Biochemist: The target is a bacterial DUF305 domain-containing protein: MRTSSLLVTLALGITILRTASPSNPEPTPDIALDQAMAAMHSAMAKIRCSGNPDADFARMMIPYHQGAIDMAKVELHFGKDLRLRRLAQEIIVTQQSEIQVMRAALEAYDLSSADPKRNNWCTP

The starting binder is a nanobody: QVQLQESGGGLVQAGGSLRLSCAKSGRTLRTYFMGWFRQAPGKEREFVAAIDGSTGATNYADSVKGRFTILRDKGMNTAYLQMNSLEPEDTAVYYCAALLYDANDVFGEVFWGQGTQVTVSS

Backbone model:
Amino acid sequence: MRTSSLLVTLALGITILRTASPSNPEPTPDIALDQAMAAMHSAMAKIRCSGNPDADFARMMIPYHQGAIDMAKVELHFGKDLRLRRLAQEIIVTQQSEIQVMRAALEAYDLSSADPKRNNWCTP
Amino acid sequence: QVQLQESGGGLVQAGGSLRLSCAKSGRTLRTYFMGWFRQAPGKEREFVAAIDGSTGATNYADSVKGRFTILRDKGMNTAYLQMNSLEPEDTAVYYCAALLYDANDVFGEVFWGQGTQVTVSS
Repeated sequence: MRTSSLLVTLALGITILRTASPSNPEPTPDIALDQAMAAMHSAMAKIRCSGNPDADFARMMIPYHQGAIDMAKVELHFGKDLRLRRLAQEIIVTQQSEIQVMRAALEAYDLSSADPKRNNWCTP
Repeated sequence: QVQLQESGGGLVQAGGSLRLSCAKSGRTLRTYFMGWFRQAPGKEREFVAAIDGSTGATNYADSVKGRFTILRDKGMNTAYLQMNSLEPEDTAVYYCAALLYDANDVFGEVFWGQGTQVTVSS
């Protein structure tokens, strides 16, 4: 049996089963925004530029859009201003649709592959 | 497990009306919002309307303002889209979406329905 790899990693759908009570206090709004920013930056830092400008645009914009979505969720959790809450809803649904477009475009570029040996990160 | 199920689609002549329903079932989750997207053949999926789960405030795409109305039941288990003055360009598959949350994920996750076809003939 492959004990070590299992149990741990996948945390398998089993961690998904975990319904542990949320004993930890909710983050404050500023902490929640910082967490969204950190997740976005972490995802962007892993991206490698291919040299294809369309693919590189999509690869970078997906996590950027997800960060905006996450921040809009913070507004819906904590915010009370009806105009900002309406804007947050629009951000979430619109940018999620844009992510789907970008993912579909990337699927086509990944299949056709441009320069497999380019190993540059997408940061200056 | 959470499921969203659309119903109420069909064929209607231009100028007509339809009412779509989206029922949430399965594990009980709270709702930040429920809403509708649509996708015509060969086009991107686009936003149509949403309703805020906390305030009841509504939001619409410009192309449907004044013709479509989003409604909910008090329990937020069902959202409705009343579509009036339908035009051929409203022809699309209509998808229900909801941002749902609970104590384990207070910021939530978007869930989608399978879609229901609306066809508006001229």

How does it sit on the target?

Structural biologist: All the structures and binding outcomes here are computed, not measured. Residues are numbered sequentially along each chain, not by an antibody scheme.

The nanobody lies against a mostly helical surface. In CDR1, its Y32 meets target L76 and H77, while its F33 rests against target L76, Q89, I92 and V93. In CDR2, its D52 forms a salt bridge with target R85 and a hydrogen bond with target Q89. CDR3 covers the area around target K73 and H77, and the binder's framework residues F37 and F47 lean on target V93. This design is our reference until a swap improves on it.

Biochemist: Is binding to the target preserved in the G108S variant?

Structural biologist: No, predicted binding is greatly reduced. The backbone of binder G108, in CDR3, hydrogen-bonds to target K73, and with serine there the binder has no reliable placement. Glycine may allow a backbone shape or a close approach that a side chain prevents.

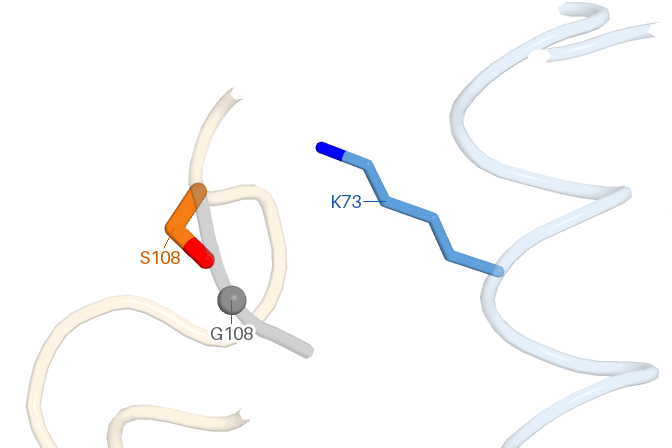
G108S is shown beside target K73, with the old side chain in gray, the new one in orange and target residues in blue. Here and below, any dashes link polar atoms that lie close in one sampled model; some don't hold up in repeat predictions, and the text doesn't count them.

Biochemist: Would L99S make the binder better?

Structural biologist: Probably not; predicted binding looks unchanged. Binder L99, in CDR3, rests against target K73, which the smaller serine only grazes. Binder F107 loses contact with target K73 and V74, and binder G108 loses its hydrogen bond. Gains elsewhere may compensate: binder R30 forms a salt bridge with target E26, and binder Y32 and T55 reach target K73 and R85, respectively.

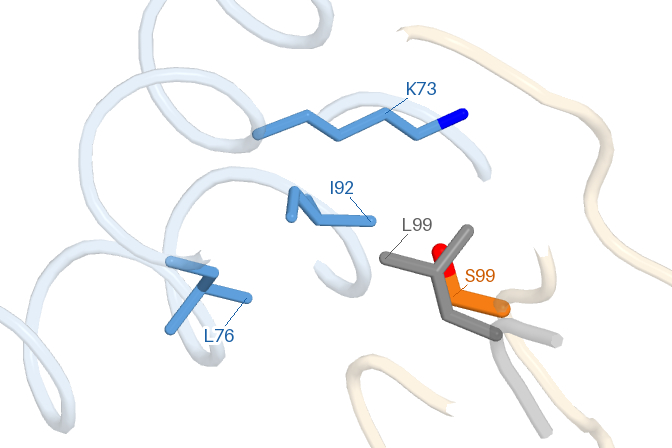
L99S is shown with target K73, L76 and I92.

Biochemist: Weaker or stronger: the binder with F33V?

Structural biologist: Much weaker, by prediction. The ring of binder F33 spans target L76, Q89, I92 and V93, a largely nonpolar patch. With valine, the binding arrangement becomes uncertain. Valine is hydrophobic too, but probably too short to cover that surface.

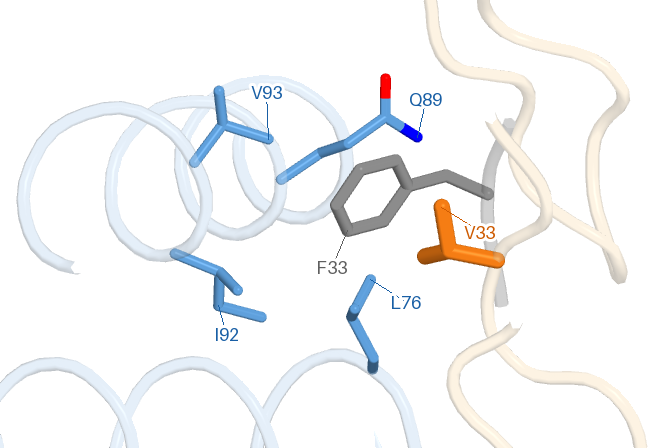
F33V is shown with target L76, Q89, I92 and V93.

Biochemist: Is F33R an upgrade?

Structural biologist: No, a large predicted downgrade. The ring's contacts give way to a complex that can't be placed with confidence. Arginine has the length valine lacks, but a flexible, charged chain is likely a poor partner for leucine, isoleucine and valine on the target.

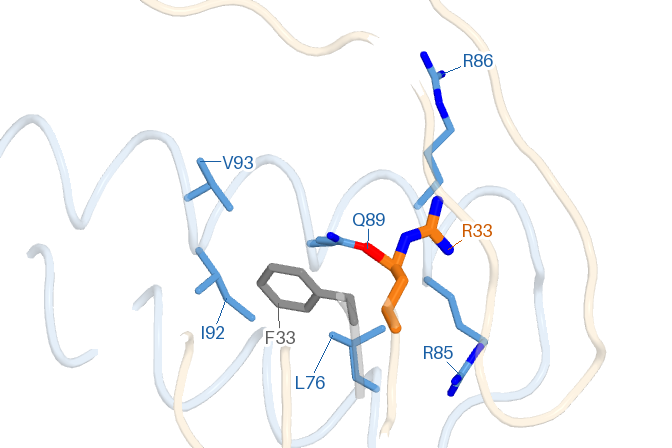
F33R is shown with target L76, R85, R86, Q89, I92 and V93.

Biochemist: Is binding preserved with V106T?

Structural biologist: No, it's predicted to drop. Binder V106, in CDR3, sits against target H77, whereas threonine keeps no consistent contact. The two are similar in shape, so trading a methyl for a hydroxyl may be enough to spoil a small nonpolar contact.

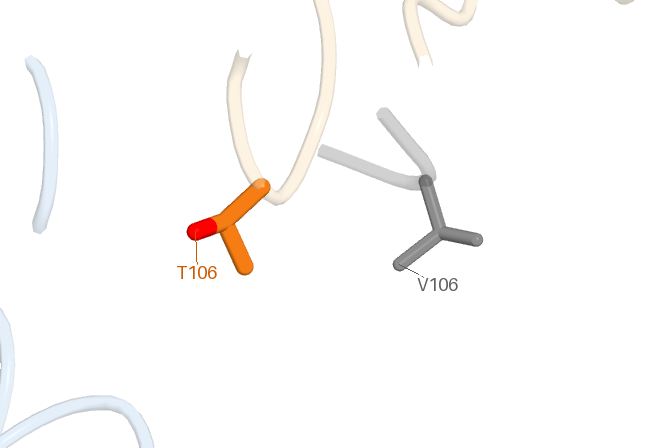
V106T is shown with the old binder laid onto the new pose and no target residue close enough to draw.

Biochemist: Would E109W make the binder better?

Structural biologist: Probably not; it looks about the same in the prediction. At this CDR3 position, glutamate and tryptophan both merely brush target K73. Neither the charge nor the large ring seems engaged enough to matter.

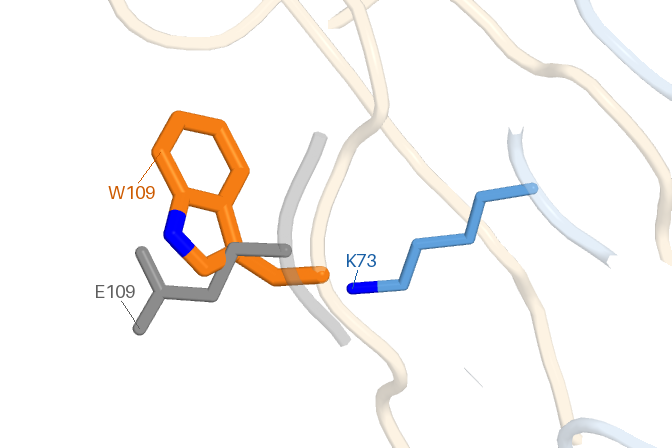
E109W is shown beside target K73.

Biochemist: Weaker or stronger with Y32F?

Structural biologist: Weaker, as modelled. Binder Y32 lies against target L76 and H77 and hydrogen-bonds to that histidine. Phenylalanine keeps the ring but lacks the hydroxyl, and no dependable pose emerges. That suggests the hydrogen bond helps seat CDR1.

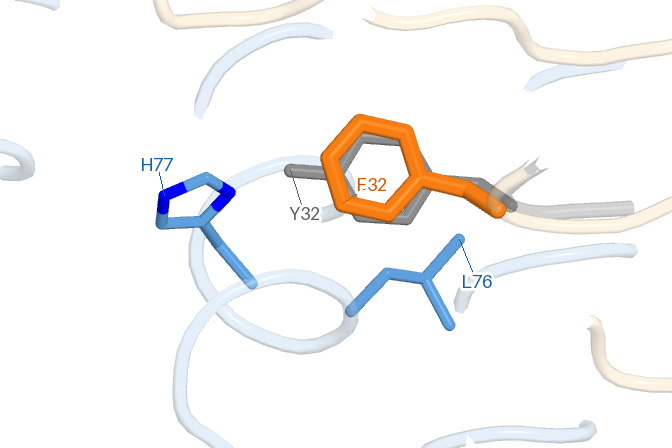
Y32F is shown with target L76 and H77.

Biochemist: Is F107Y an upgrade?

Structural biologist: No, more of a predicted sidegrade. Binder F107, in CDR3, nestles among target P27, A32, K73, V74, H77 and F78. Tyrosine retains only target K73 and H77. The contacts don't explain why that smaller footprint does about as well.

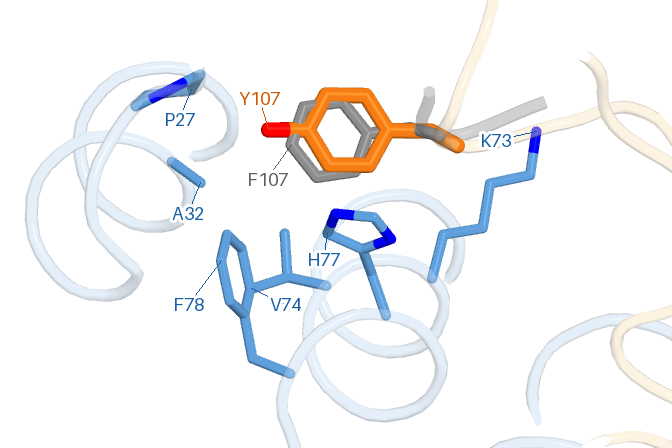
F107Y is shown with target P27, A32, K73, V74, H77 and F78.

Biochemist: Is binding preserved in the S54Q variant?

Structural biologist: Preserved and improved, according to the prediction. Binder S54, in CDR2, hydrogen-bonds to target R85, and so does glutamine. The longer side chain may meet the arginine at a more comfortable angle, though the contacts alone don't settle it. The S54Q design becomes the reference.

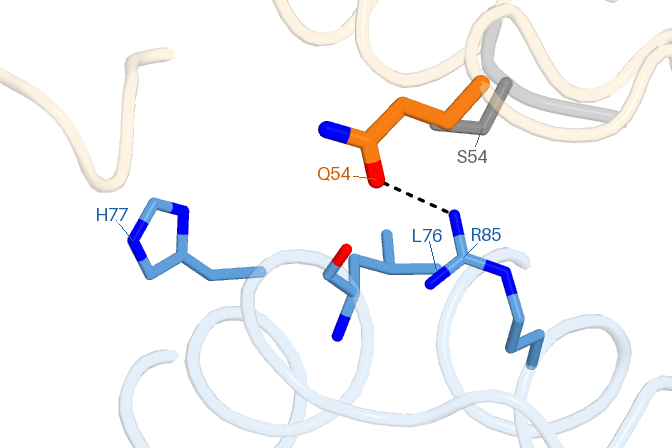
S54Q is shown with target L76, H77 and R85.

Biochemist: Would adding A103I make the binder better?

Structural biologist: Probably not; predicted binding looks far worse. Neither alanine nor isoleucine at this CDR3 position holds a lasting contact with the target. Binder Q54 gains packing against target R85, which doesn't account for the decline. The bulkier, branched residue might disturb the loop itself.

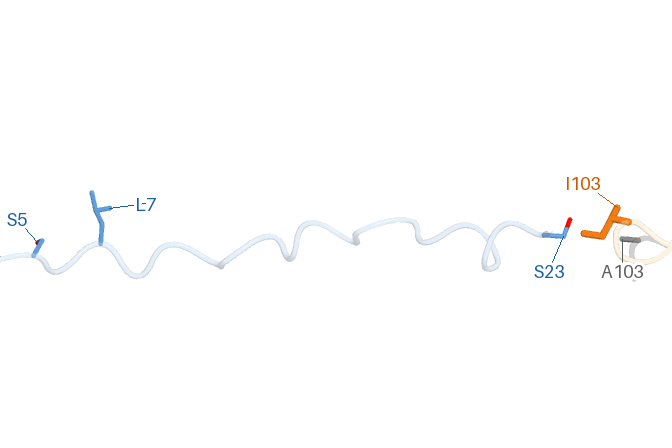
A103I is shown with target S5, L7 and S23.

Biochemist: Weaker or stronger: the reference with G108P?

Structural biologist: It's expected to be far weaker. Binder G108 still makes its backbone hydrogen bond to target K73 in the reference, while proline leaves the docking unresolved. Serine and proline are very different, so their shared result points to a need for glycine's small size or backbone freedom.

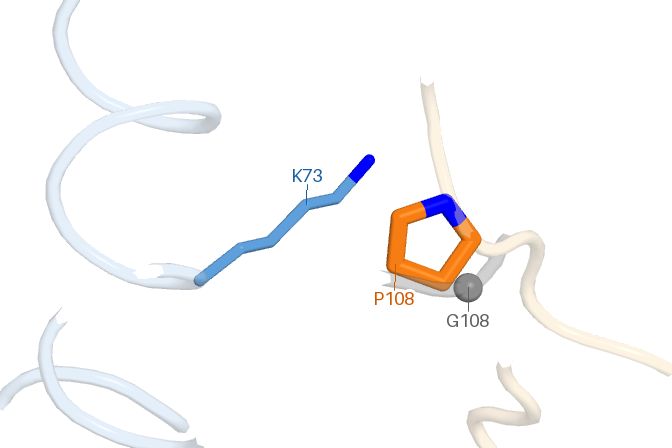
G108P is shown beside target K73.

Biochemist: Is F33S an upgrade?

Structural biologist: No, a steep downgrade in predicted binding. In this reference, binder F33 covers target L76, Q89 and V93, and with serine there is no trustworthy arrangement. A small polar group presumably replaces neither the ring's breadth nor its hydrophobic surface.

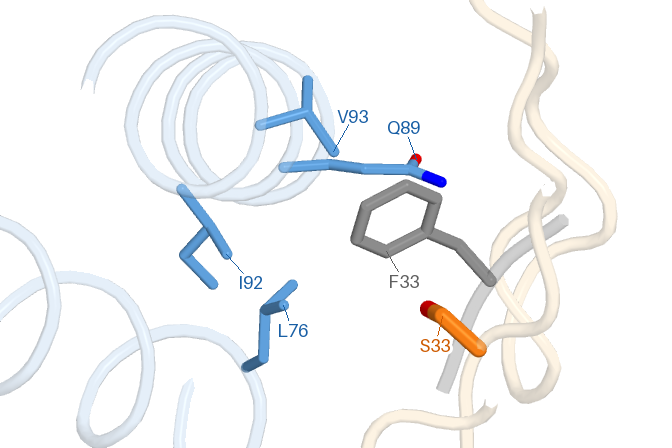
F33S is shown with target L76, Q89, I92 and V93.

Biochemist: Is binding preserved with R27K?

Structural biologist: Yes, essentially preserved in the prediction. This CDR1 swap keeps the positive charge, and neither residue consistently reaches the target, so there seems little to gain or lose. The reference keeps its arginine.

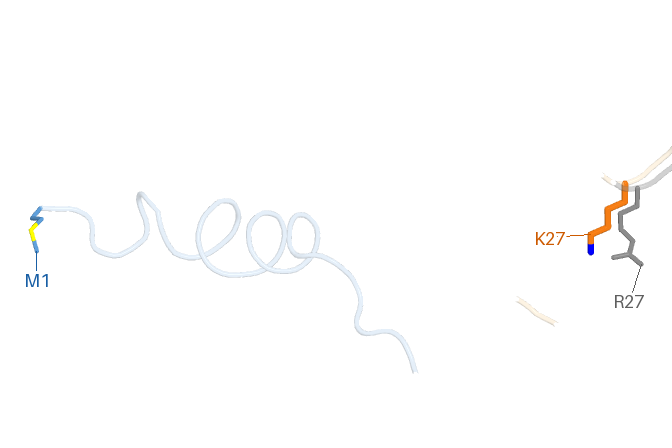
R27K is shown with target M1.

Biochemist: Would A57V make the binder better?

Structural biologist: Probably not; computed binding looks unchanged. Binder A57, in CDR2, only skims target L82, while valine settles against it. The pose also shifts, which may offset the added nonpolar contact. This swap isn't carried forward.

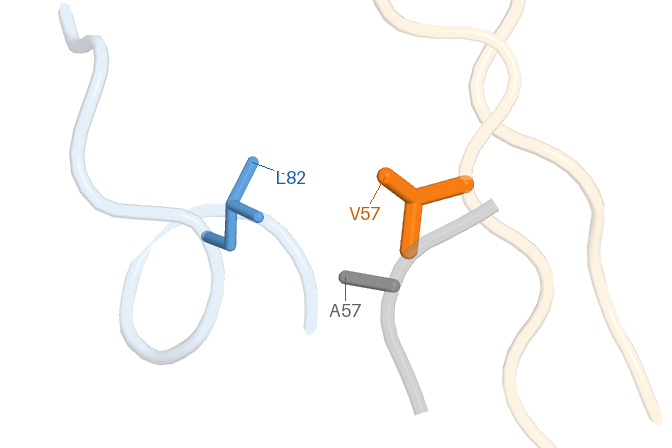
A57V is shown beside target L82.

Biochemist: Weaker or stronger with N59D?

Structural biologist: Stronger, by prediction. Binder N59, in CDR2, lies against target R86. Aspartate keeps that contact and adds a salt bridge, a plausible source of the gain, since it brings a complementary charge in nearly the same shape. Binder F47 also picks up target R86, and binder Q54 now rests against target R85 instead of hydrogen-bonding to it. This step makes S54Q+N59D the reference.

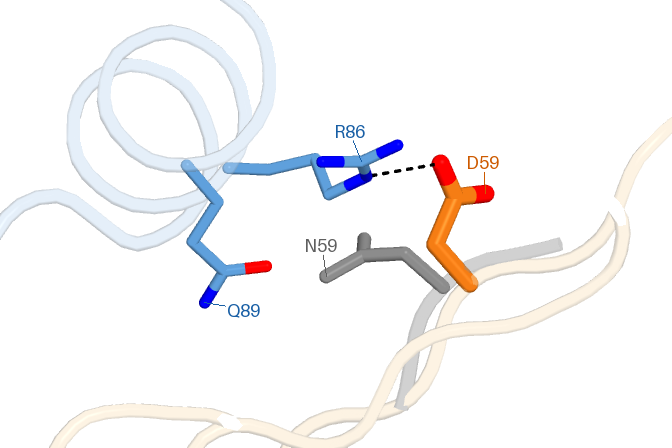
N59D is shown with target R86 and Q89.

Biochemist: Is F33S an upgrade on this reference?

Structural biologist: No, it's again a large predicted downgrade. Binder F33 contacts target L76, Q89 and V93, and serine once more leaves the binder's position in doubt. The new salt bridge apparently can't make up for the missing ring.

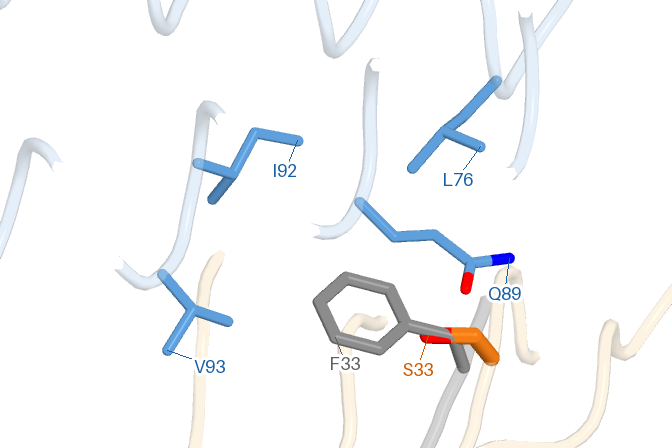
F33S is shown alongside target L76, Q89, I92 and V93.

Biochemist: Which design comes out best overall?

Structural biologist: The one with S54Q+N59D. It's predicted to bind far better than the start, with moderate confidence in the modelled interface. Its sequence is: QVQLQESGGGLVQAGGSLRLSCAKSGRTLRTYFMGWFRQAPGKEREFVAAIDGQTGATDYADSVKGRFTILRDKGMNTAYLQMNSLEPEDTAVYYCAALLYDANDVFGEVFWGQGTQVTVSS

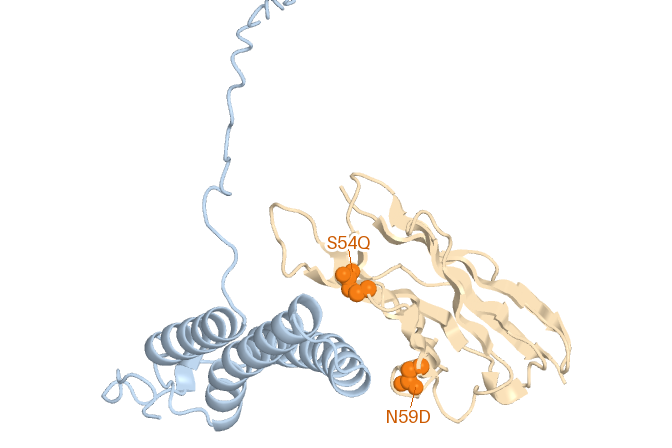
The whole final complex shows the target in pale blue, the binder in pale orange and the S54Q+N59D side chains as orange spheres.

Biochemist: So what does this target want from a binder?

Structural biologist: The predictions favor aromatic packing alongside complementary charge. Binder F33 supplies a broad hydrophobic ring over target L76, Q89 and V93, and binder Y32 offers target H77 both a ring and a hydrogen bond. Target R85 and R86 suit a polar, acidic CDR2, with binder D52 and D59 forming salt bridges and Q54 alongside, although binder D52's importance is inferred from contacts alone. In the binder's CDR3, the predictions favor glycine at 108, alanine over isoleucine at 103, and valine over threonine at 106, even though that valine's contact doesn't persist in the final design. Position 107 accepts phenylalanine or tyrosine.

They argue against small or charged residues at binder position 33, removing the hydroxyl at 32, and replacing the glycine at 108. The swaps at binder positions 27, 57, 99 and 109 make little predicted difference.